The starting design is a 65-residue helical minibinder set against a STAS domain-containing protein from an Omnitrophica bacterium. All structures and effects on binding described here are computed, not measured.

Target sequence: MSSENSKFDQESRVEDGIVIWEVNGALRQDNLGDLKKKLGKLLHEGHHYFIFDFEGLNALDSQGIGFFISALREIRSRNGRMVLIRVDAKFAALFELTLLNRVFEMFTDLETAKKSFGPVKDKEPV

Starting binder sequence: MSEEEEEEEERERRRLFLAILRALADDPLLSGERREEARRFERRFRSSPKSVEEPMEEFIRAFLQ

Computed backbone of the complex, before any changes:
Amino acid sequence: MSSENSKFDQESRVEDGIVIWEVNGALRQDNLGDLKKKLGKLLHEGHHYFIFDFEGLNALDSQGIGFFISALREIRSRNGRMVLIRVDAKFAALFELTLLNRVFEMFTDLETAKKSFGPVKDKEPV
Amino acid sequence: MSEEEEEEEERERRRLFLAILRALADDPLLSGERREEARRFERRFRSSPKSVEEPMEEFIRAFLQ
Repeated sequence: MSSENSKFDQESRVEDGIVIWEVNGALRQDNLGDLKKKLGKLLHEGHHYFIFDFEGLNALDSQGIGFFISALREIRSRNGRMVLIRVDAKFAALFELTLLNRVFEMFTDLETAKKSFGPVKDKEPV
Repeated sequence: MSEEEEEEEERERRRLFLAILRALADDPLLSGERREEARRFERRFRSSPKSVEEPMEEFIRAFLQ
């Protein structure tokens, strides 16, 4: 997709105690409020394990990067873990420019990412 | 990479990192203490005339690890 004006949408589900969170389109300042509210709610409900799926993401700016940094910090403060999957090369390059590739854990696919969390019977949705 | 290209990349890294710090300074997901920490890094980073690498590494260590 070449248009940075793509509509943003997001959808999540829980699989094996892990929140699988798809983000699609252009992530911009005006759609971050809903993401932040949803993350806060999920954390309050006791979810600590997150996989963000970037396959459908077409645009990511400094505000969006800020969200993922804040999310990582808040998830880690609860002894949780945040992983990214299917990150396009252009976004991986942005992370390299800012050294965030050193802190964002990235996998190529969902199943590999899920396995990195270890045994799932202790990771119940709350 | 030519010297000119390296200087342009460094300016881009600087601009991007400053924009990220500003986003964190106002992020309601973070505590007030964490927002102020981001503001301190922003002020220090703006006053640095050289490479962005060391301040970025310091931020990563202090803020995220």

The binder's first helix lays Leu16, Ile20 and Leu24 along a target surface formed by Ser62, Ile65, Gly66, Ile69 and Thr98. In the following loop, binder Asp27 forms a salt bridge with target Lys36, and Leu29 nestles against target Leu39 and Phe67. The second helix touches target Arg73, while the third brings Met56, Ile60, Phe63 and Leu64 onto a largely hydrophobic patch that includes target Ile69, Leu99 and Val103. Each mutant is built on, and compared with, the best design so far, called the baseline.

## Binder Glu9

E9D ranks about level with the baseline, which stays in place. Glu9, in the first helix, rests against target Leu97, whereas the shorter aspartate finds no lasting partner. This contact appears dispensable.

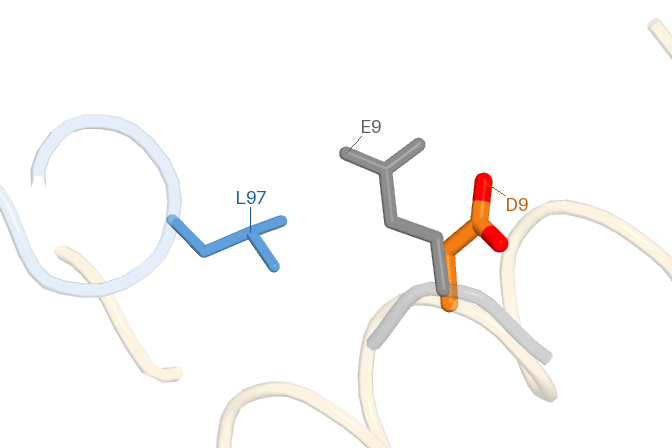
E9D beside target Leu97, with the old side chain in gray, the new one in orange and target residues in blue. The close-ups each come from a single predicted structure, whose polar contacts are dashed; the discussion ignores those that don't recur across predictions.

## Binder Leu30

With L30A, the modelled interface deteriorates. Alanine gives up the loop leucine's contact with target Ser70. Nearby, binder Asp27 loses its hydrogen bond to Ser70, and Leu29 leaves target Leu39 and Phe67. New contacts with target Arg73 do not compensate, suggesting that Leu30 helps seat the whole loop.

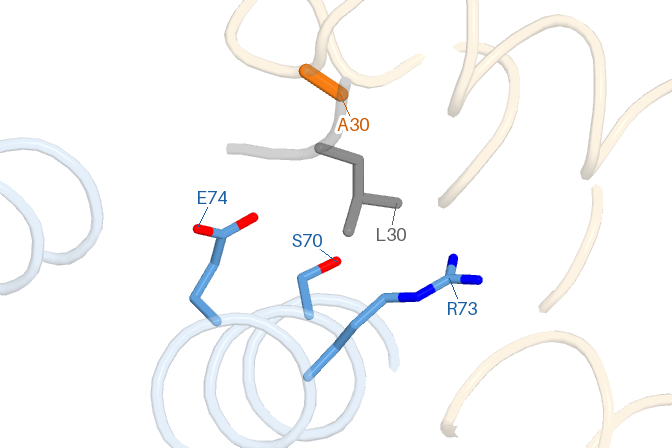
L30A with target Ser70, Arg73 and Glu74.

## Binder Ala19

A19S is expected to leave affinity essentially unchanged and is not retained. Both alanine and serine only graze target Ser62 from the first helix, so the added hydroxyl seems to have little to do.

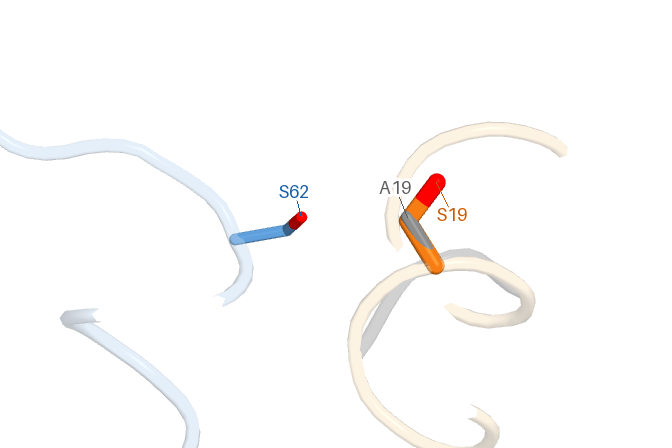
A19S beside target Ser62.

## Binder Ile20

The I20L mutant is inferior by the score. Isoleucine lies against target Ser62, Ile65 and Thr98; leucine keeps Ile65 but trades the others for Ile69. Since both side chains are hydrophobic and equal in size, the position of the branch probably matters.

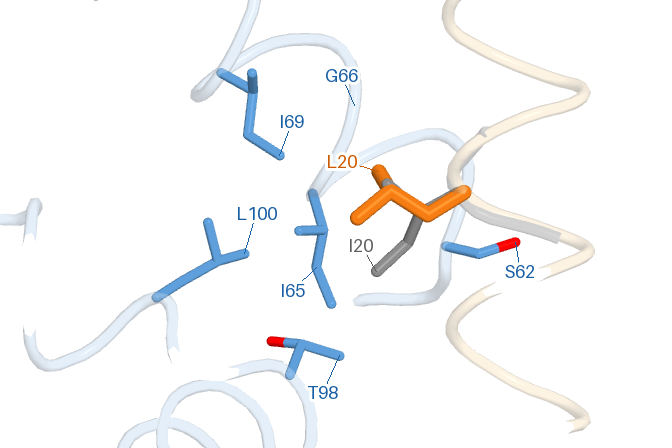
I20L among target Ser62, Ile65, Gly66, Ile69, Thr98 and Leu100.

## Binder Glu9, Ala19 and Arg34

Together, E9S, A19I and R34H rank worse. Ser9 loses touch with target Leu97, while Ile19 sits more fully against target Ser62. In the second helix, His34 exchanges arginine's like-charge encounter with target Arg73 for a hydrogen bond. The latter changes look helpful, so the contacts do not readily explain the decline, and no single replacement can be blamed.

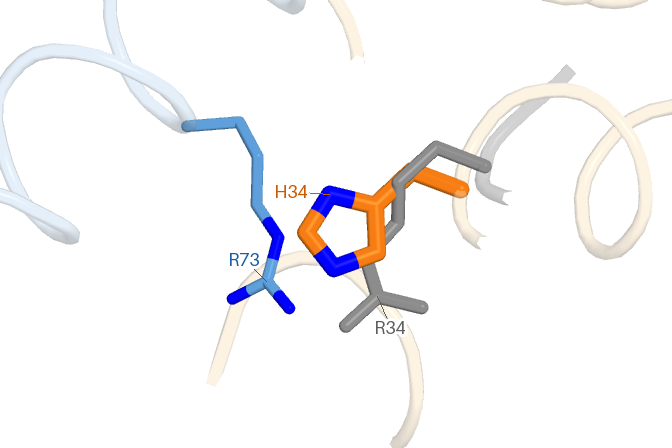
R34H beside target Arg73.

## Binder Leu29

L29Y is expected to reduce affinity. Leucine fits among target Lys36, Leu39, Phe67 and Ser70, but tyrosine meets only Gly33 and Lys36, and binder Leu30 also parts from Ser70. The larger ring is probably unable to enter the hollow that leucine fills.

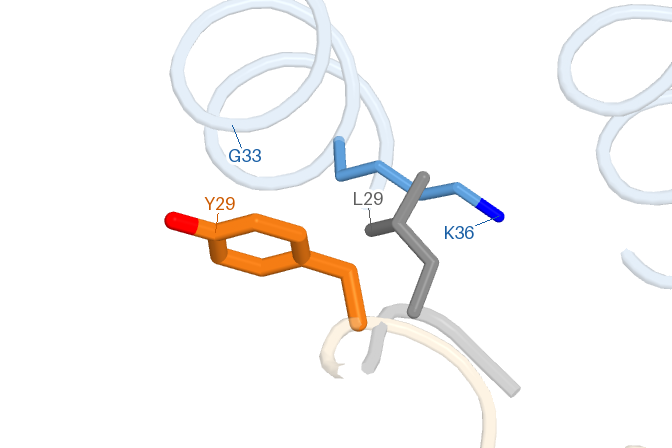
L29Y with target Gly33 and Lys36, the old binder overlaid on the new pose.

## Binder Met56

The modelled interface improves with M56I, which becomes the baseline. Like methionine, isoleucine contacts target Thr98 and Leu99 from the third helix. The gains appear elsewhere: binder Phe17 meets Thr98, and Leu64 reaches target Leu72 and Arg73. A compact, less flexible hydrophobic side chain may let both helices settle more closely.

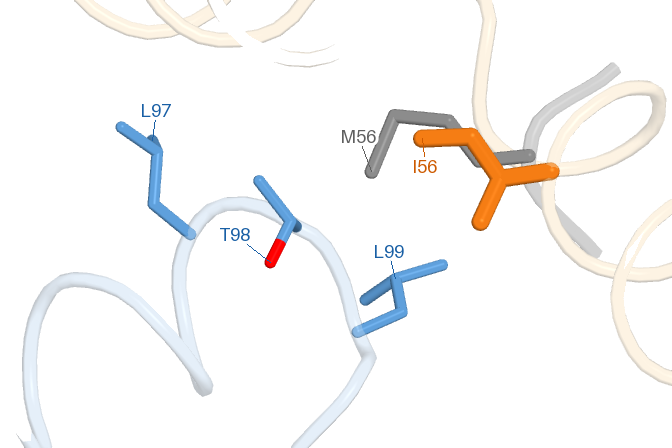
M56I with target Leu97, Thr98 and Leu99.

## Binder Ile56

I56N ranks far worse than the new baseline. Asparagine still touches target Thr98 and Leu99, and even adds a hydrogen bond to the Thr98 backbone. That bond probably cannot repay the cost of taking a polar amide out of water and placing it against leucine.

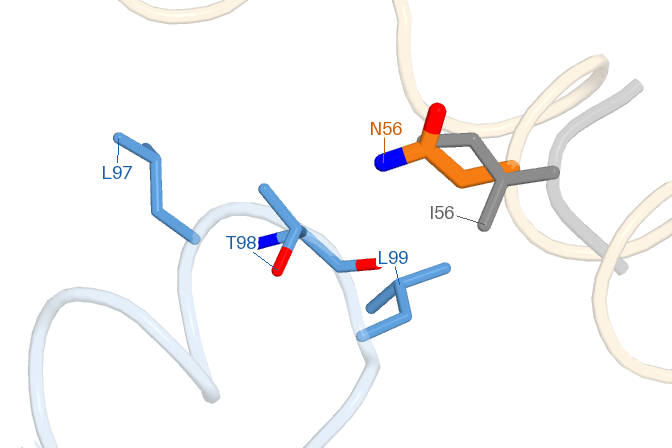
I56N with target Leu97, Thr98 and Leu99.

## Binder Glu9, Glu12 and Phe59

The combination of E9Y, E12N and F59A is inferior by the score. Tyr9 maintains contact with target Leu97, Asn12 largely withdraws from it, and Ala59 loses phenylalanine's faint contact with target Ile69. Binder Glu53 and Ile60 also separate from target Leu99 and Val103, respectively. Removing the ring may unsettle the third helix, though its effect is not isolated.

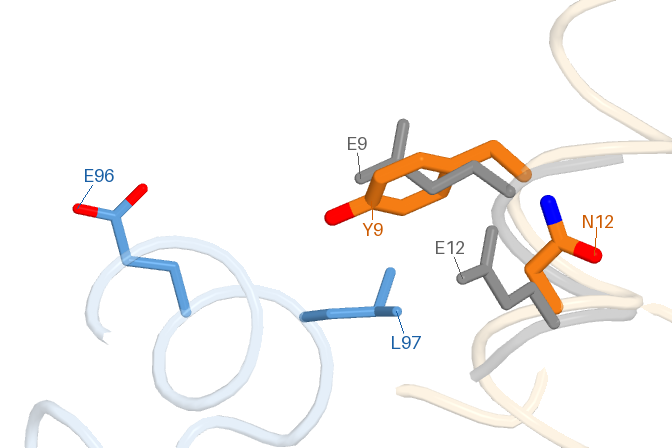
E9Y and E12N near target Glu96 and Leu97.

## Binder Glu9, Phe17 and Leu29

When E9M, F17E and L29M are combined, the modelled interface deteriorates. Both methionines preserve their predecessors' contacts. Glu17, in the first helix, keeps target Thr98 but loses Leu100, and binder Asp27 and Pro28 sit less closely against target Lys36. A charge in place of an aromatic ring is a plausible cause, but an unproven one.

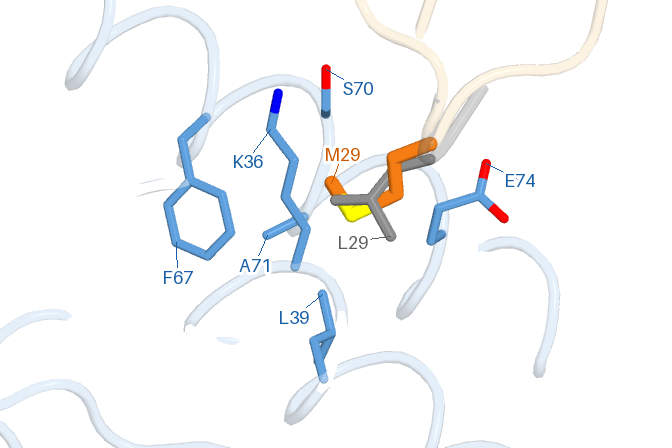
L29M among target Lys36, Leu39, Phe67, Ser70, Ala71 and Glu74.

## Binder Glu12

E12R makes no clear difference to the score, and the baseline stands. Arginine leans on target Leu97 as glutamate does, which suggests that charge matters little at this spot on the first helix.

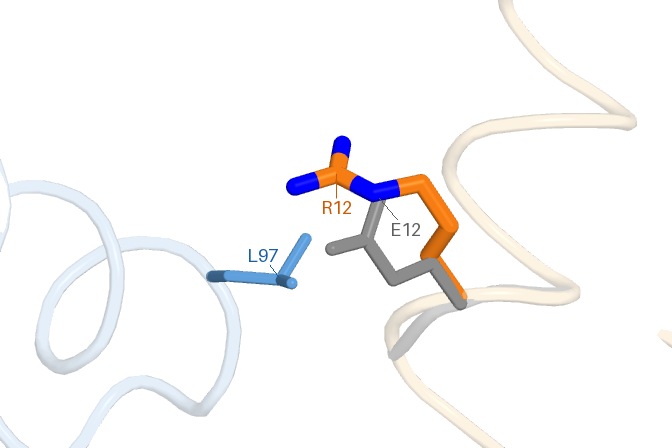
E12R beside target Leu97.

## Binder Glu12, Pro28 and Arg34

The mutant carrying E12L, P28S and R34V ranks about the same and is not carried forward. Leu12 retains target Leu97, while Ser28 only brushes target Lys36, against which proline rests. Val34 still touches target Arg73, now without a neighbouring positive charge. Either these positions are tolerant or their effects cancel.

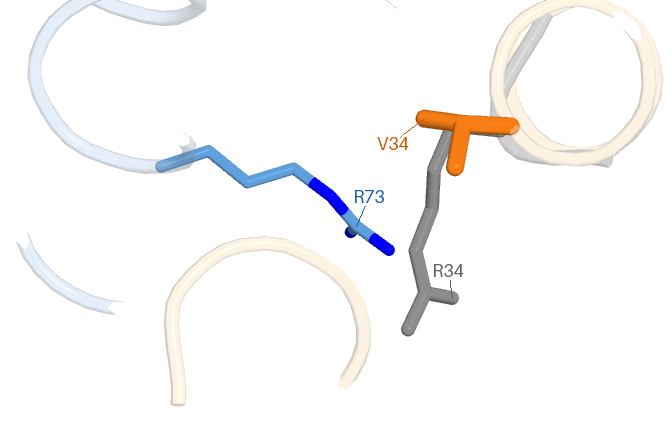
R34V beside target Arg73.

## Binder Asp27

D27N is expected to reduce affinity. Asparagine keeps the hydrogen bond to target Ser70, but offers target Lys36 a neutral hydrogen bond in place of a salt bridge. With shape nearly conserved, the loss points to the loop's negative charge.

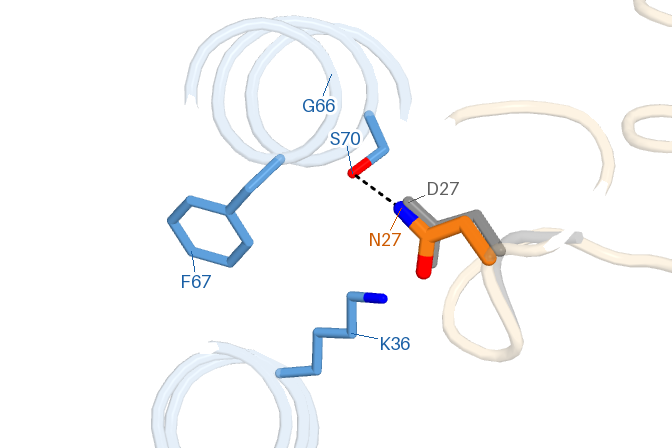
D27N with target Lys36, Gly66, Phe67 and Ser70.

## Binder Phe17, Asp27 and Leu30

F17Y, D27S and L30R together are far inferior by the score. The mutant has no reliably predicted placement, so its contacts cannot be read. It adds a hydroxyl to the ring beside target Leu100, removes the charge paired with target Lys36, and puts arginine where leucine meets target Ser70 and Arg73. Any of these could contribute.

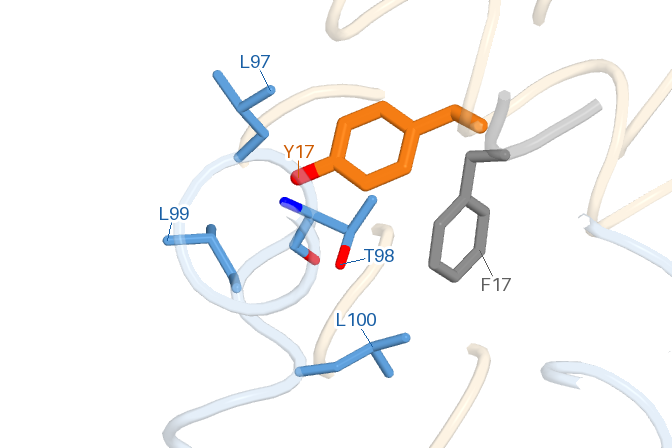
F17Y with target Leu97, Thr98, Leu99 and Leu100.

## Binder Ile20 revisited

I20M ranks worse. Like leucine, methionine keeps target Ile65 and shifts from Ser62 to Ile69. Other contacts lapse too: binder Leu16 with Ser62, Phe17 with target Thr98, and Ile60 with target Leu99. Both variants suggest that isoleucine's branch near the backbone suits this surface.

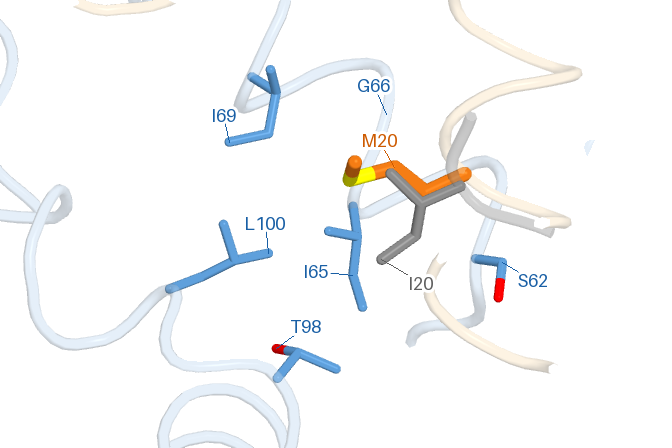
I20M among target Ser62, Ile65, Gly66, Ile69, Thr98 and Leu100.

## Binder Gln65

Q65N leaves the ranking much as it is, and the baseline is kept. The terminal glutamine has no stable partner, whereas asparagine hydrogen-bonds to target Arg76. Such a bond at a probably mobile chain end seems to add little.

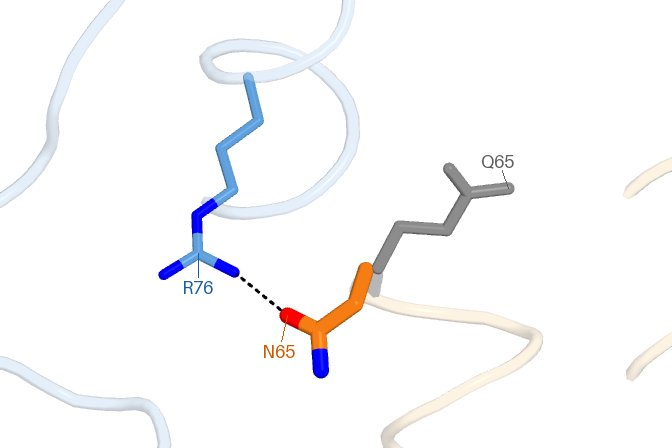
Q65N beside target Arg76.

## Binder Phe17

With F17Q, the modelled interface deteriorates sharply. Glutamine gains a hydrogen bond to the backbone of target Thr98 but loses Leu100, while binder Glu53 and Ile56 come away from target Leu99. The ring probably supports hydrophobic packing across both helices. Glutamate here also loses Leu100, although the contacts do not explain that combined mutant's milder decline.

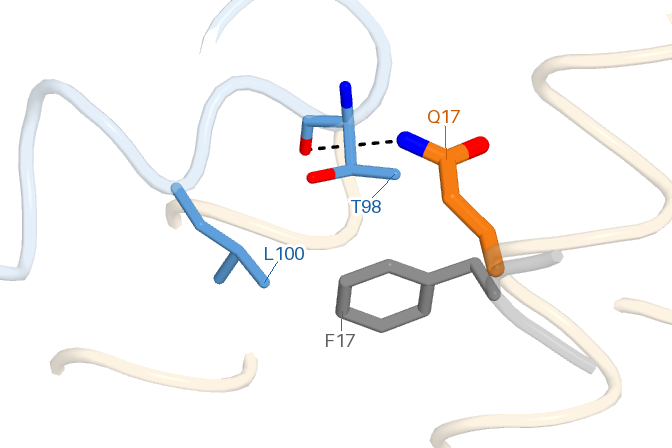
F17Q with target Thr98 and Leu100.

## Binder Ala19, Ala23 and Glu53

A19G, A23S and E53K are jointly expected to enhance affinity, and all enter the baseline. Gly19, like alanine, merely skims target Ser62 and Gln63. One turn along the first helix, Ser23 preserves alanine's contact with Gln63 and adds a hydrogen bond to it. Lys53 rests on target Leu99 as glutamate does. The new bond is an appealing explanation, but the credit belongs to the set.

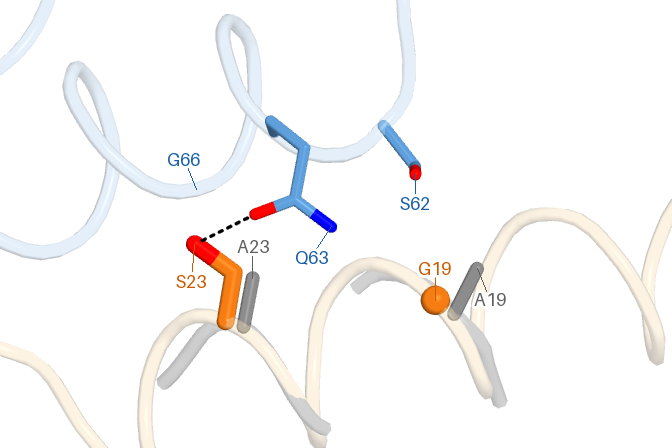
A23S and A19G with target Ser62, Gln63 and Gly66.

## Binder Leu16, Asp27 and Lys53

The mutant with L16V, D27Y and K53D ranks far worse and is discarded. No dependable binding arrangement emerges. Valine shortens a side chain that reaches target Ser62, Ile65 and Thr98, tyrosine removes the charge facing target Lys36, and aspartate places a short acid beside target Leu99. Losing the salt bridge fits the D27N result, but the individual effects remain unresolved.

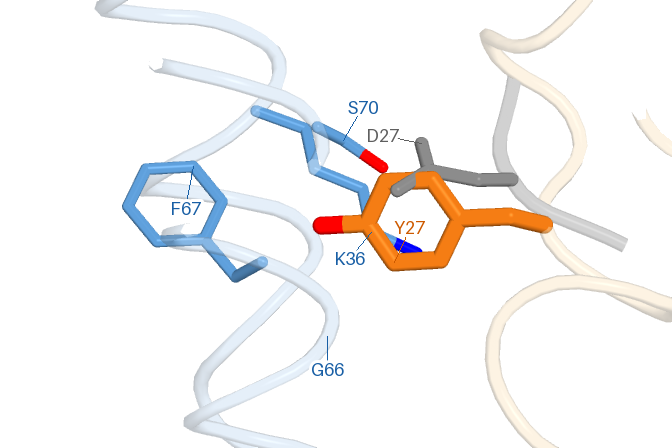
D27Y with target Lys36, Gly66, Phe67 and Ser70.

## The resulting design

The best design carries A19G, A23S, E53K and M56I. It ranks better than the starting binder, and its interface is predicted with confidence.

Final binder sequence: MSEEEEEEEERERRRLFLGILRSLADDPLLSGERREEARRFERRFRSSPKSVKEPIEEFIRAFLQ

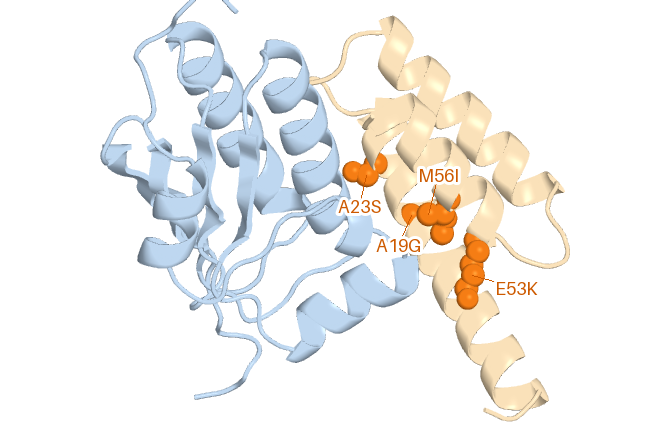
The final complex, with the target in pale blue, the binder in pale orange and side chains that differ from the start as orange spheres.

## What the target wants

The predictions favor well-fitted hydrophobic side chains around target Ile65 and Thr98 to Leu100: phenylalanine at binder position 17 and isoleucine at 20 and 56. In the binder's loop, they favor aspartate at 27, facing target Lys36 and Ser70, leucine at 29 against target Leu39 and Phe67, and a supporting leucine at 30. Binder Leu16, Leu24, Ile60, Phe63 and Leu64 complete the modelled hydrophobic face, although none is tested alone.

Binder Gly19, Ser23 and Lys53 are favored as a group, with the serine providing a polar partner for target Gln63. Binder positions 9, 12 and 65 appear tolerant of the single replacements tried. The predictions argue against polar residues at 17 or 56, even when they gain a hydrogen bond, and against leucine or methionine at 20, neutralizing 27, a bulky ring at 29, or trimming 30 to alanine.